Researcher: The target is a PIN domain-containing protein from Bacteroidota, and the site mixes aromatic and aliphatic side chains with charged and polar ones across helices, strands and loops. A binder has to cover the greasy parts while compensating any polar group it takes out of water. Ours is a 71-residue minibinder.

The target sequence is MRYLLDTNILVFLLLNQEELSPRVRAIVKDYSNLLYTSSVCIVELLQLYRIRKVEQVYKTTDALLSALTKELYVEVLPFGKRQINTLMKLSIAPGHNDPFDHAVISHAIADRLTLISSDRKFEQYQSQRLSFVFNKR

The starting binder is NEQEELDAKIEQEIKDATDDIIANASSSETADELVAKLLKIVEKILKKHKAEGSPKVIKAVRRGQTEIRKN

Modelled complex:
């Protein structure tokens, strides 16, 4: 299976693995699964690092990104024209106003990836072909 | 130590299998079919060494899958 990890799941995977549910931990430990994230999620992760919203285990942003890509083998996928086209067609759920969330949802739909997130609001997009795994903290 | 040497041997065997699959891939084989071949070989490697999927083994398999899909 091919999974797309949102920003909070990246943080848990890097710093707080106890926040991953048994189901999500099993997905991560199964070597037959491929782990991806969106370049949009990397932008958000770097911002959280710079404003010290996440635990400072890594000395540089290069070390943080290297841990994600070279140690955990989470591949960063570009958010580009195909994903933008999907975002243009996405019906936004009432009260869901986060443009980063909309971009991540659109990326998962466009590339046929199963999105993993702790945000239950993403369930509202399953009718628009989002495959979704909820991480219950 | 013996565990570190075993992990390194398994990692190298997985890398070699990945390289061989890529080198011998036919134009009629999909990436999914090639990844399935790798996963079967990994199962055989782990069984041969009476080993489990350690973190280093998981990293090696994921690297292999990613390399296959890029080709």
């Amino acid at each position: 299976m091919r999974y797309l990890l949102d920003t909070n799941i990246l943080v848990f995977l890097l710093l707080n693995q106890e926040e991953l549910s048994p189901r999500v931990r099993a997905i991560v430990k199964d070597y037959s699964n491929l782990l991806y994230t969106s370049s949009v999620c990397i932008v958000e992760l770097l911002q959280l690092y710079r404003i010290r919203k996440v635990e400072q285990v890594y000395k540089t942003t290069d070390a943080l990104l290297s841990a994600l890509t070279k140690e955990l083998y989470v591949e960063v996928l570009p958010f580009g024209k195909r994903q933008i086209n999907t975002l243009m067609k996405l019906s936004i759920a009432p009260g869901h106003n986060d443009p980063f969330d909309h971009a991540v949802i659109s990326h998962a739909i466009a590339d046929r990836l199963t999105l993993i997130s702790s945000d239950r609001k993403f369930e509202q997009y399953q009718s628009q072909r989002l495959s979704f795994v909820f991480n219950k903290r | 130590n013996e565990q570190e040497e075993l992990d390194a041997k398994i990692e190298q065997e997985i890398k070699d299998a990945t390289d061989d699959i890529i080198a011998n891939a036919s134009s009629s084989e999909t990436a999914d079919e090639l990844v399935a071949k790798l996963l079967k070989i990994v199962e055989k490697i782990l069984k041969k060494h009476k080993a489990e999927g350690s973190p280093k083994v998981i990293k090696a398999v994921r690297r292999g899958q990613t390399e296959i899909r890029k080709n």

Modeller: All the structures and binding outcomes here are computational estimates, and none comes from a measurement. The starting binder has no reliable predicted placement on the target. Every replacement is in the binder, and each design is built on and compared with the current lead, the best design up to that point.

Researcher: What happens with p.Leu46Pro in helix 2 and p.Lys70Arg in helix 3?

Modeller: The design is inferior by the score. Neither version docks convincingly, so contacts cannot explain it. Proline lacks the backbone NH that a helix uses for hydrogen bonding and may disturb helix 2, but the two replacements are not separated.

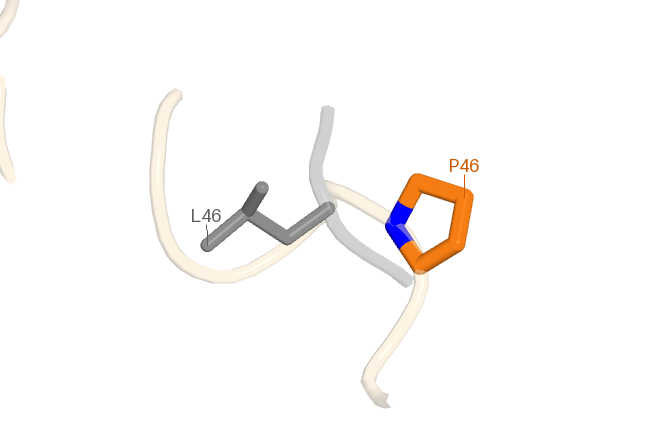
Close-up of p.Leu46Pro, the old binder overlaid on the new pose, with the old side chain gray and the new orange; target residues, blue in other close-ups, are too distant to appear. Throughout, dashed lines are the polar contacts of just the one model drawn; the description keeps to bonds found in a majority of the models.

Researcher: And p.Arg63Glu with p.Thr66His, both in helix 3?

Modeller: Predicted affinity falls. One replacement reverses a charge and the other adds a ring, but the placement stays too uncertain to give a structural reason. The start remains the current lead.

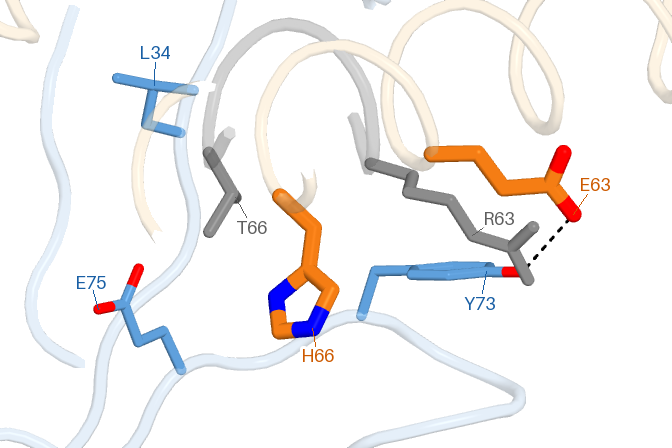
Replacements p.Arg63Glu and p.Thr66His with target Leu34, Tyr73 and Glu75.

Researcher: What about p.Gly53Pro in the loop before helix 3, with p.Lys59Ala in that helix?

Modeller: Predicted affinity rises sharply, and this becomes the current lead. The binder now adopts a defined position, with its Pro53 against target Tyr31 and its Ala59 grazing target Glu71 and Tyr73. Proline may stiffen the loop while offering a nonpolar ring to the tyrosine, and alanine may fit where a long, charged lysine is awkward. This design alone cannot divide the credit.

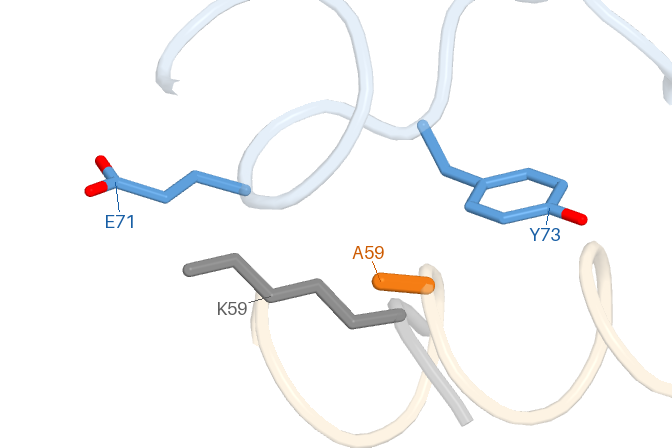
Replacement p.Lys59Ala with target Glu71 and Tyr73.

Researcher: How do p.Pro53Val and p.Ile58Glu fare?

Modeller: They are predicted to destabilize the complex greatly. In the current lead, binder Pro53 meets target Tyr31, and binder Ile58 in helix 3 lies against target Lys29 and Tyr31. The variant has no dependable placement. Putting a carboxylate into that nonpolar contact is plausibly costly, though losing the proline may matter too.

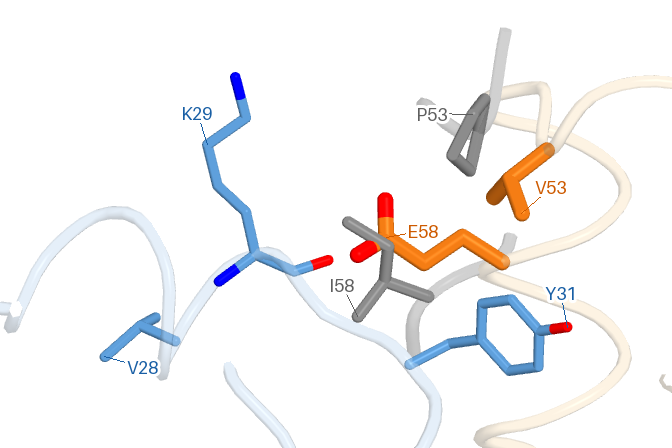
Replacements p.Ile58Glu and p.Pro53Val with target Val28, Lys29 and Tyr31.

Researcher: Take p.Leu46Ala together with p.Arg62Glu.

Modeller: That design is far inferior by the score and loses its defined position. Beforehand, binder Leu46 touches target Tyr31. Binder Arg62, in helix 3, hydrogen-bonds to the backbone of target Val28, Asp30 and Asn33 while resting against Leu34, Leu35 and Tyr73. Arginine suits backbone carbonyls because it donates hydrogen bonds in several directions, which glutamate cannot do. Alanine also removes nonpolar surface, so either replacement could contribute.

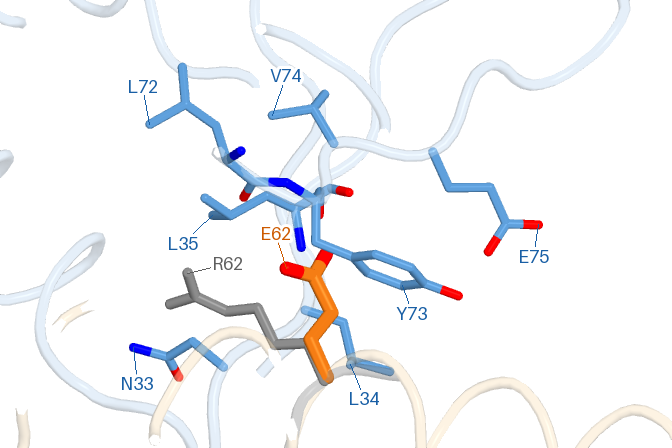
Replacement p.Arg62Glu, overlaid on the earlier design's pose, with target residues including Asn33, Leu34, Leu35 and Tyr73.

Researcher: What does p.Val61Ser in helix 3 do alone?

Modeller: It is predicted to stabilize the complex and is carried forward. Valine simply leans on target Tyr31. Serine keeps that contact and adds a hydrogen bond to the tyrosine's backbone, which probably explains the gain: a small hydroxyl can satisfy a polar group where a methyl cannot.

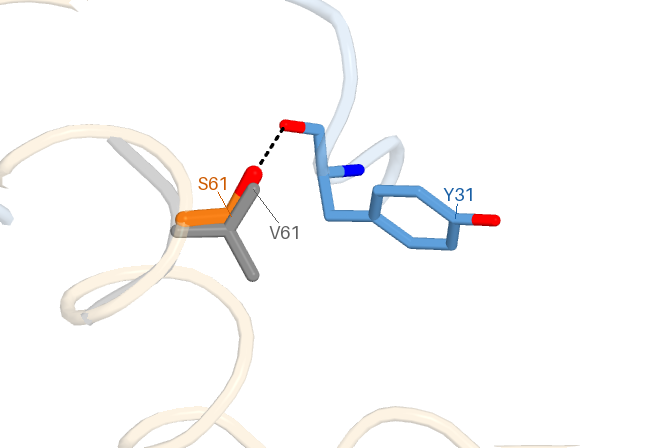
Replacement p.Val61Ser with target Tyr31.

Researcher: And p.Ala59Tyr with p.Arg62Lys?

Modeller: Predicted affinity falls steeply, and the docking becomes unreliable. Binder Ala59 only skims target Lys70, Glu71 and Tyr73, and tyrosine may be too bulky there. Lysine keeps the charge of binder Arg62 but lacks the flat guanidinium suited to its backbone hydrogen bonds. Charge alone may be insufficient, although the paired replacement leaves that unproven.

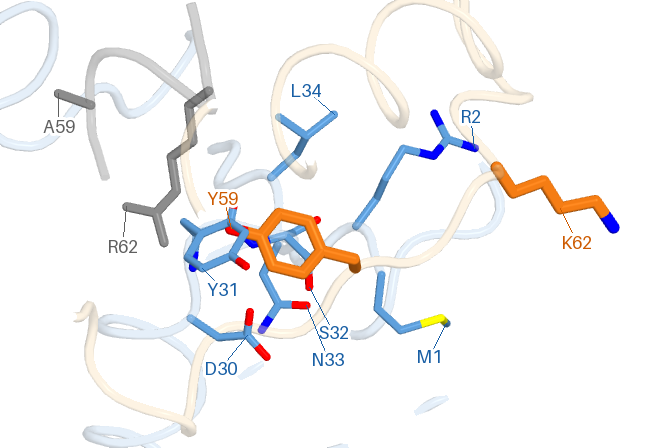
Replacements p.Arg62Lys and p.Ala59Tyr, overlaid on the earlier design's pose, with target residues including Asp30, Tyr31, Asn33 and Leu34.

Researcher: How does p.Arg63Val compare?

Modeller: It is inferior by the score. Both side chains contact target Tyr73, so no lost partner explains the result. A long side chain may cover the ring better, and beta-branched valine is generally less comfortable in a helix.

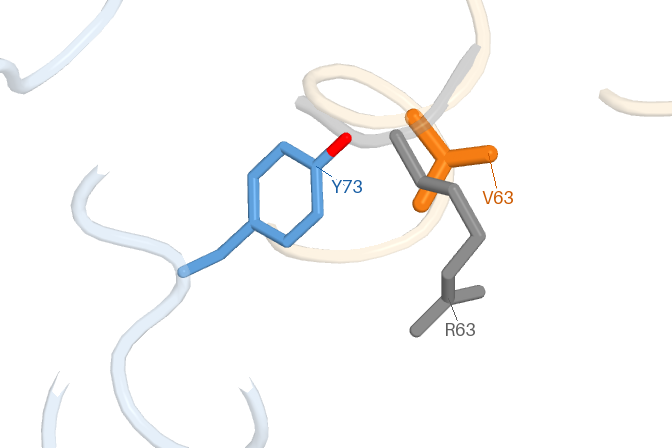
Replacement p.Arg63Val with target Tyr73.

Researcher: What follows from p.Pro53Gly and p.Gln65Arg?

Modeller: A large fall in predicted affinity, with no trustworthy placement left. Glycine removes the ring that meets target Tyr31 and may loosen the loop. Binder Gln65, in helix 3, hydrogen-bonds to the backbone of target Tyr31 and touches Leu34, a setting that may not accommodate a longer, charged arginine. Either could be responsible.

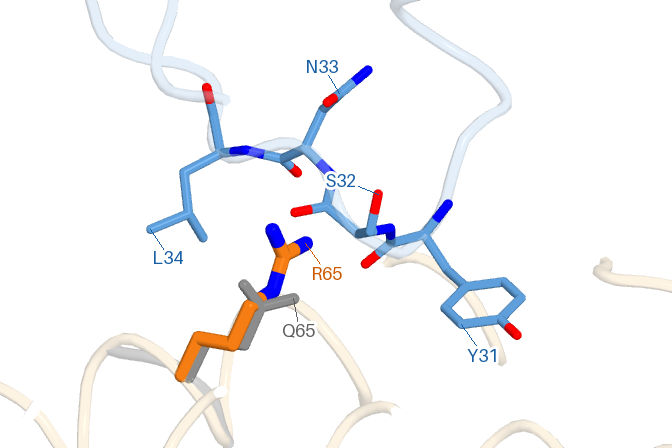
Replacement p.Gln65Arg, overlaid on the earlier design's pose, with target Tyr31, Ser32, Asn33 and Leu34.

Researcher: Consider p.Leu39Trp in helix 2 with p.Thr66Tyr in helix 3.

Modeller: The pair is predicted to destabilize the complex severely. Binder Leu39 fits against target Tyr31 and Ser32, while binder Thr66 just reaches target Leu34, Tyr73 and Glu75. With both aromatics present, the binder has no settled position. Crowding is a reasonable inference, but it cannot be assigned to one site.

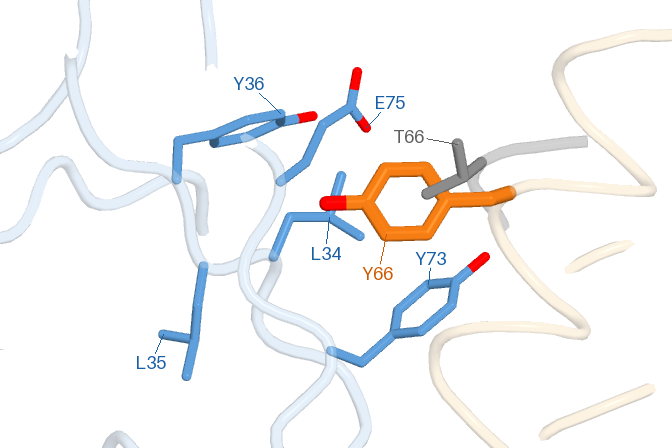
Replacement p.Thr66Tyr with target Leu34, Leu35, Tyr36, Tyr73 and Glu75.

Researcher: What about p.Glu52Lys in the loop, plus p.Ser61Val?

Modeller: Predicted affinity falls. Binder position 52 has no persistent target contact with either charge. Valine at 61 still touches target Tyr31 but gives up the backbone hydrogen bond. That agrees with the earlier comparison of valine and serine, so the charge reversal need not be involved.

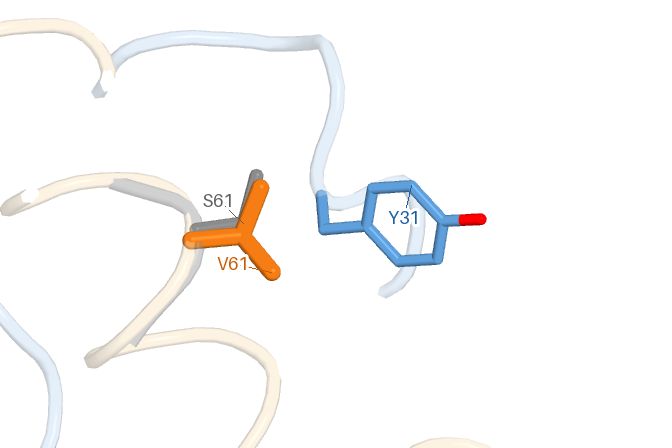
Replacement p.Ser61Val with target Tyr31.

Researcher: And if p.Ser61Val is paired with p.Ile58Val?

Modeller: The design is inferior by the score. The same hydrogen bond disappears, and the shorter binder Val58 keeps contact with target Tyr31 but no longer reaches target Lys29. Whether that adds a penalty of its own is unclear.

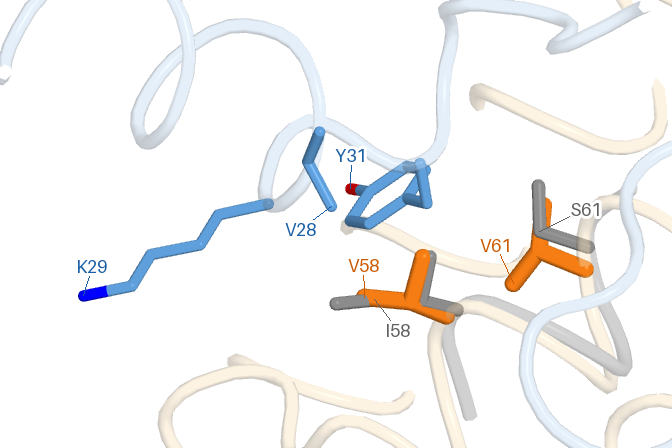
Replacements p.Ile58Val and p.Ser61Val with target Val28, Lys29 and Tyr31.

Researcher: How do p.Arg63Lys and p.Gln65Met fare?

Modeller: They are superior by the score, and both enter the current lead. Lysine preserves arginine's contact with target Tyr73. Methionine gives up glutamine's hydrogen bond to the target Tyr31 backbone, but lies against target Ser32 as well as Leu34. Binder Thr66 also settles onto target Tyr73. Better packing may outweigh the lost bond, though neither replacement is isolated.

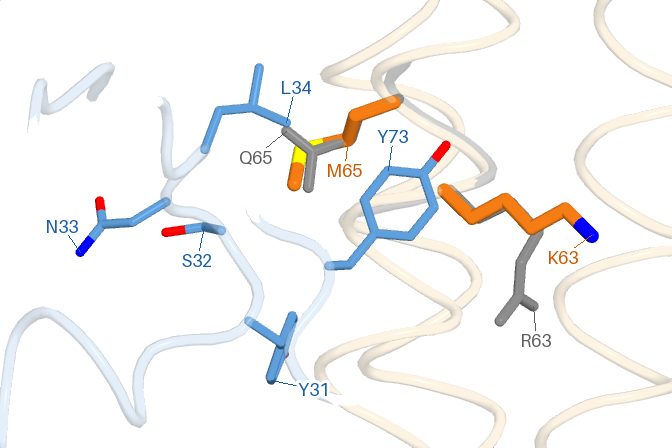
Replacements p.Gln65Met and p.Arg63Lys with target Tyr31, Ser32, Asn33, Leu34 and Tyr73.

Researcher: Take p.Pro55Leu and p.Arg69Leu, toward opposite ends of helix 3.

Modeller: Predicted affinity rises, and both are kept. Binder Pro55 has no lasting contact, whereas leucine there brushes target Glu71. At binder position 69, arginine's glancing contact with target Leu34 gives way to leucine resting against target Arg2. Elsewhere, binder Asp32 gains a salt bridge to target Arg2, and binder Arg62 gains a hydrogen bond to the backbone of target Leu72. Removing a positive charge near the target's arginine may ease its approach, but the gain belongs to the pair.

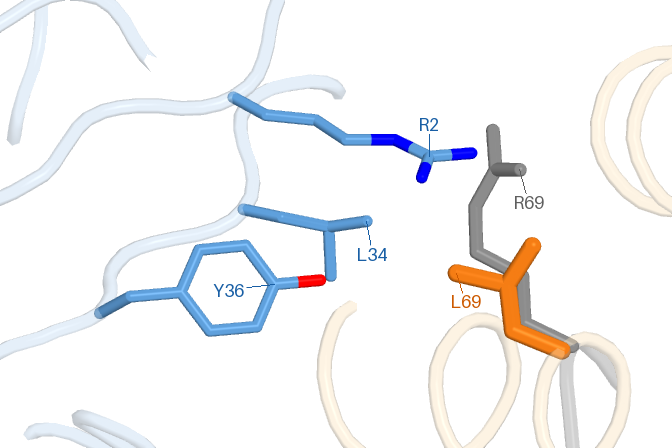
Replacement p.Arg69Leu with target Arg2, Leu34 and Tyr36.

Researcher: What happens with p.Ser28Gly, in a loop, and p.Ser61Ala?

Modeller: They are predicted to destabilize the complex. Binder position 28 makes no consistent contact before or after. Alanine at 61 still meets target Tyr31 but has no hydroxyl to bond to its backbone, and binder Arg62 loses its bond to target Leu72. This suggests that serine offers more than small size, although an effect of glycine on the loop remains possible.

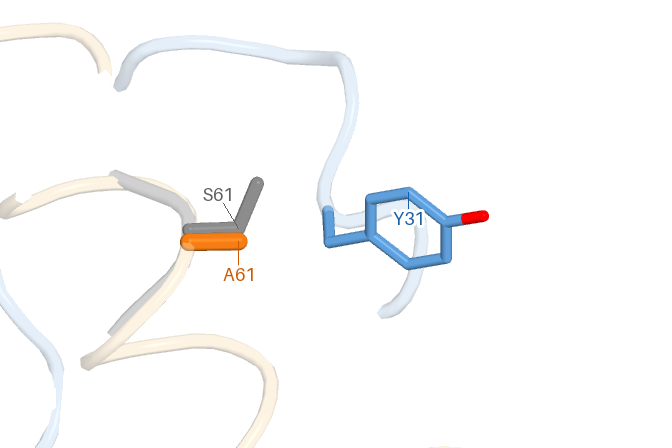
Replacement p.Ser61Ala with target Tyr31.

Researcher: And p.Ala59Lys by itself?

Modeller: Predicted affinity falls. Alanine sits at the very edge of contact with target Lys70, Glu71 and Tyr73, while lysine presses against Tyr73. Closer contact evidently need not help, perhaps because lysine's charge is partly shielded from water or its flexible chain is confined. This supports a contribution from alanine to the earlier gain it shares with binder Pro53.

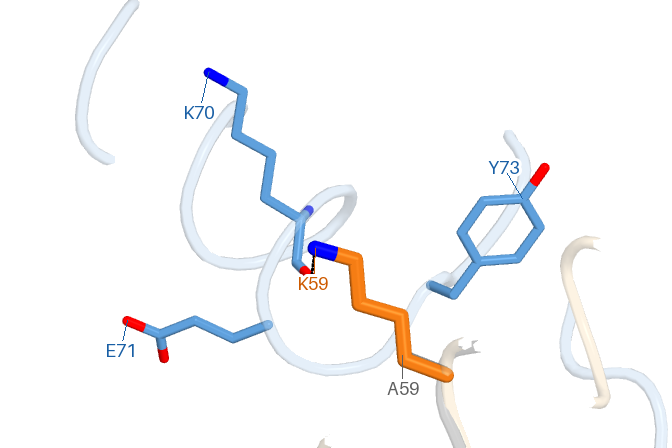
Replacement p.Ala59Lys with target Lys70, Glu71 and Tyr73.

Researcher: What does p.Arg62Glu do alone?

Modeller: It is far inferior by the score, and the binder can no longer be placed with confidence. In the current lead, this arginine bonds to the backbone of target Val28, Asp30, Asn33 and Leu72 and nestles against Leu34, Leu35 and Tyr73. The single replacement shows that the position matters in its own right, probably because glutamate brings negative charge to backbone oxygens that need donors.

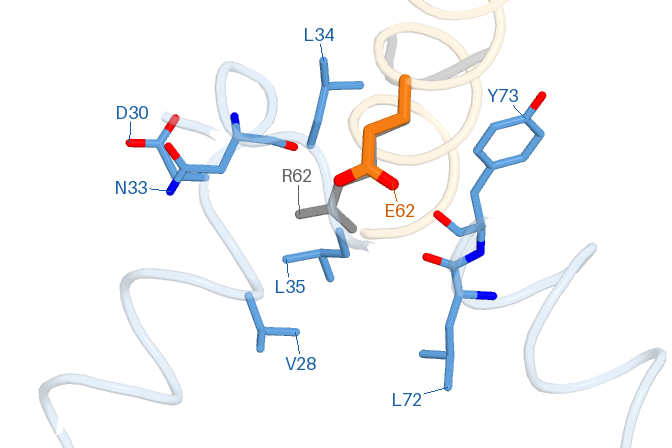
Replacement p.Arg62Glu, overlaid on the earlier design's pose, with target residues including Val28, Asp30, Asn33 and Leu72.

Researcher: How about p.Leu39Ile with p.Ile58Trp?

Modeller: Predicted affinity falls a long way, and no clear docking remains. Binder Leu39 contacts target Tyr31 and Ser32, and binder Ile58 contacts target Lys29 and Tyr31. Both replacements are hydrophobic, but one moves a branch and the other adds much bulk. Shape around the tyrosine therefore seems important, though their separate effects are unknown.

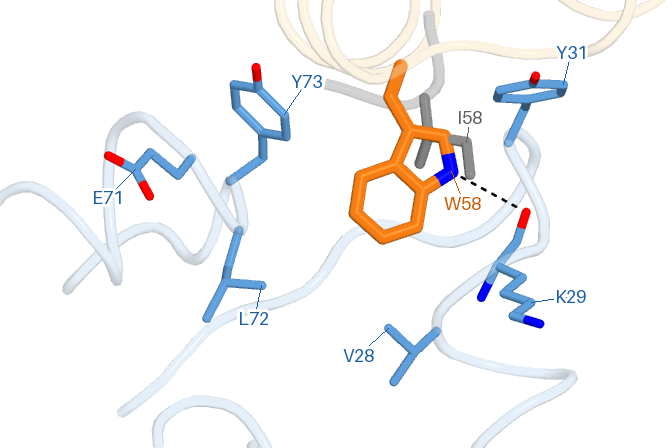
Replacement p.Ile58Trp with target residues including Val28, Lys29, Tyr31 and Tyr73.

Researcher: Which design is best overall?

Modeller: The one carrying p.Gly53Pro, p.Pro55Leu, p.Lys59Ala, p.Val61Ser, p.Arg63Lys, p.Gln65Met and p.Arg69Leu. It is far superior to the start by the score, and its predicted interface is confident.

Its sequence is NEQEELDAKIEQEIKDATDDIIANASSSETADELVAKLLKIVEKILKKHKAEPSLKVIAASRKGMTEILKN

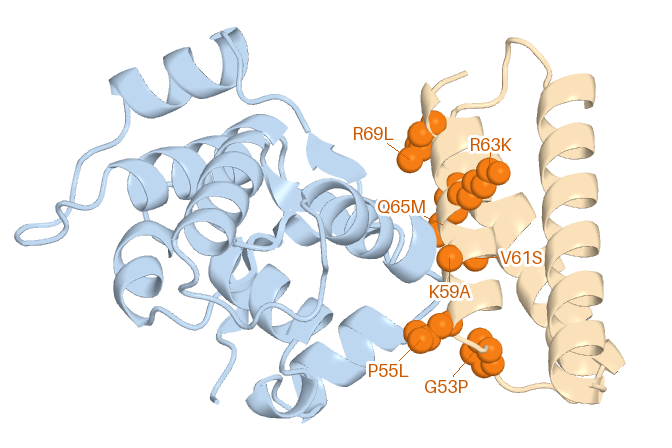
The whole final complex, with the target pale blue, the binder pale orange and side chains that differ from the start as orange spheres.

Researcher: So what does this target want from a binder?

Modeller: The predictions favor a fitted nonpolar surround for target Tyr31, supplied by binder Leu39, Val42, Leu46, Pro53 and Ile58. They also favor side chains that hydrogen-bond to the target's backbone: arginine at binder position 62 and a small hydroxyl at 61. Single replacements support both, along with a small alanine at 59 and a long side chain at 63, beside target Tyr73.

Around that core, binder Met65 covers target Ser32 and Leu34, and binder Leu69 meets target Arg2. Salt bridges join binder Asp32 to target Arg2 and binder Lys70 to target Glu75, though the individual value of these contacts is not isolated.

In the binder, the predictions argue against an acid at 62, losing the hydroxyl at 61, lysine at 59 and valine at 63. With less certainty, because the evidence comes from pairs, they also disfavor arginine at 65, large aromatics at 39, 58, 59 or 66, and shrinking or charging the nonpolar side chains that surround target Tyr31.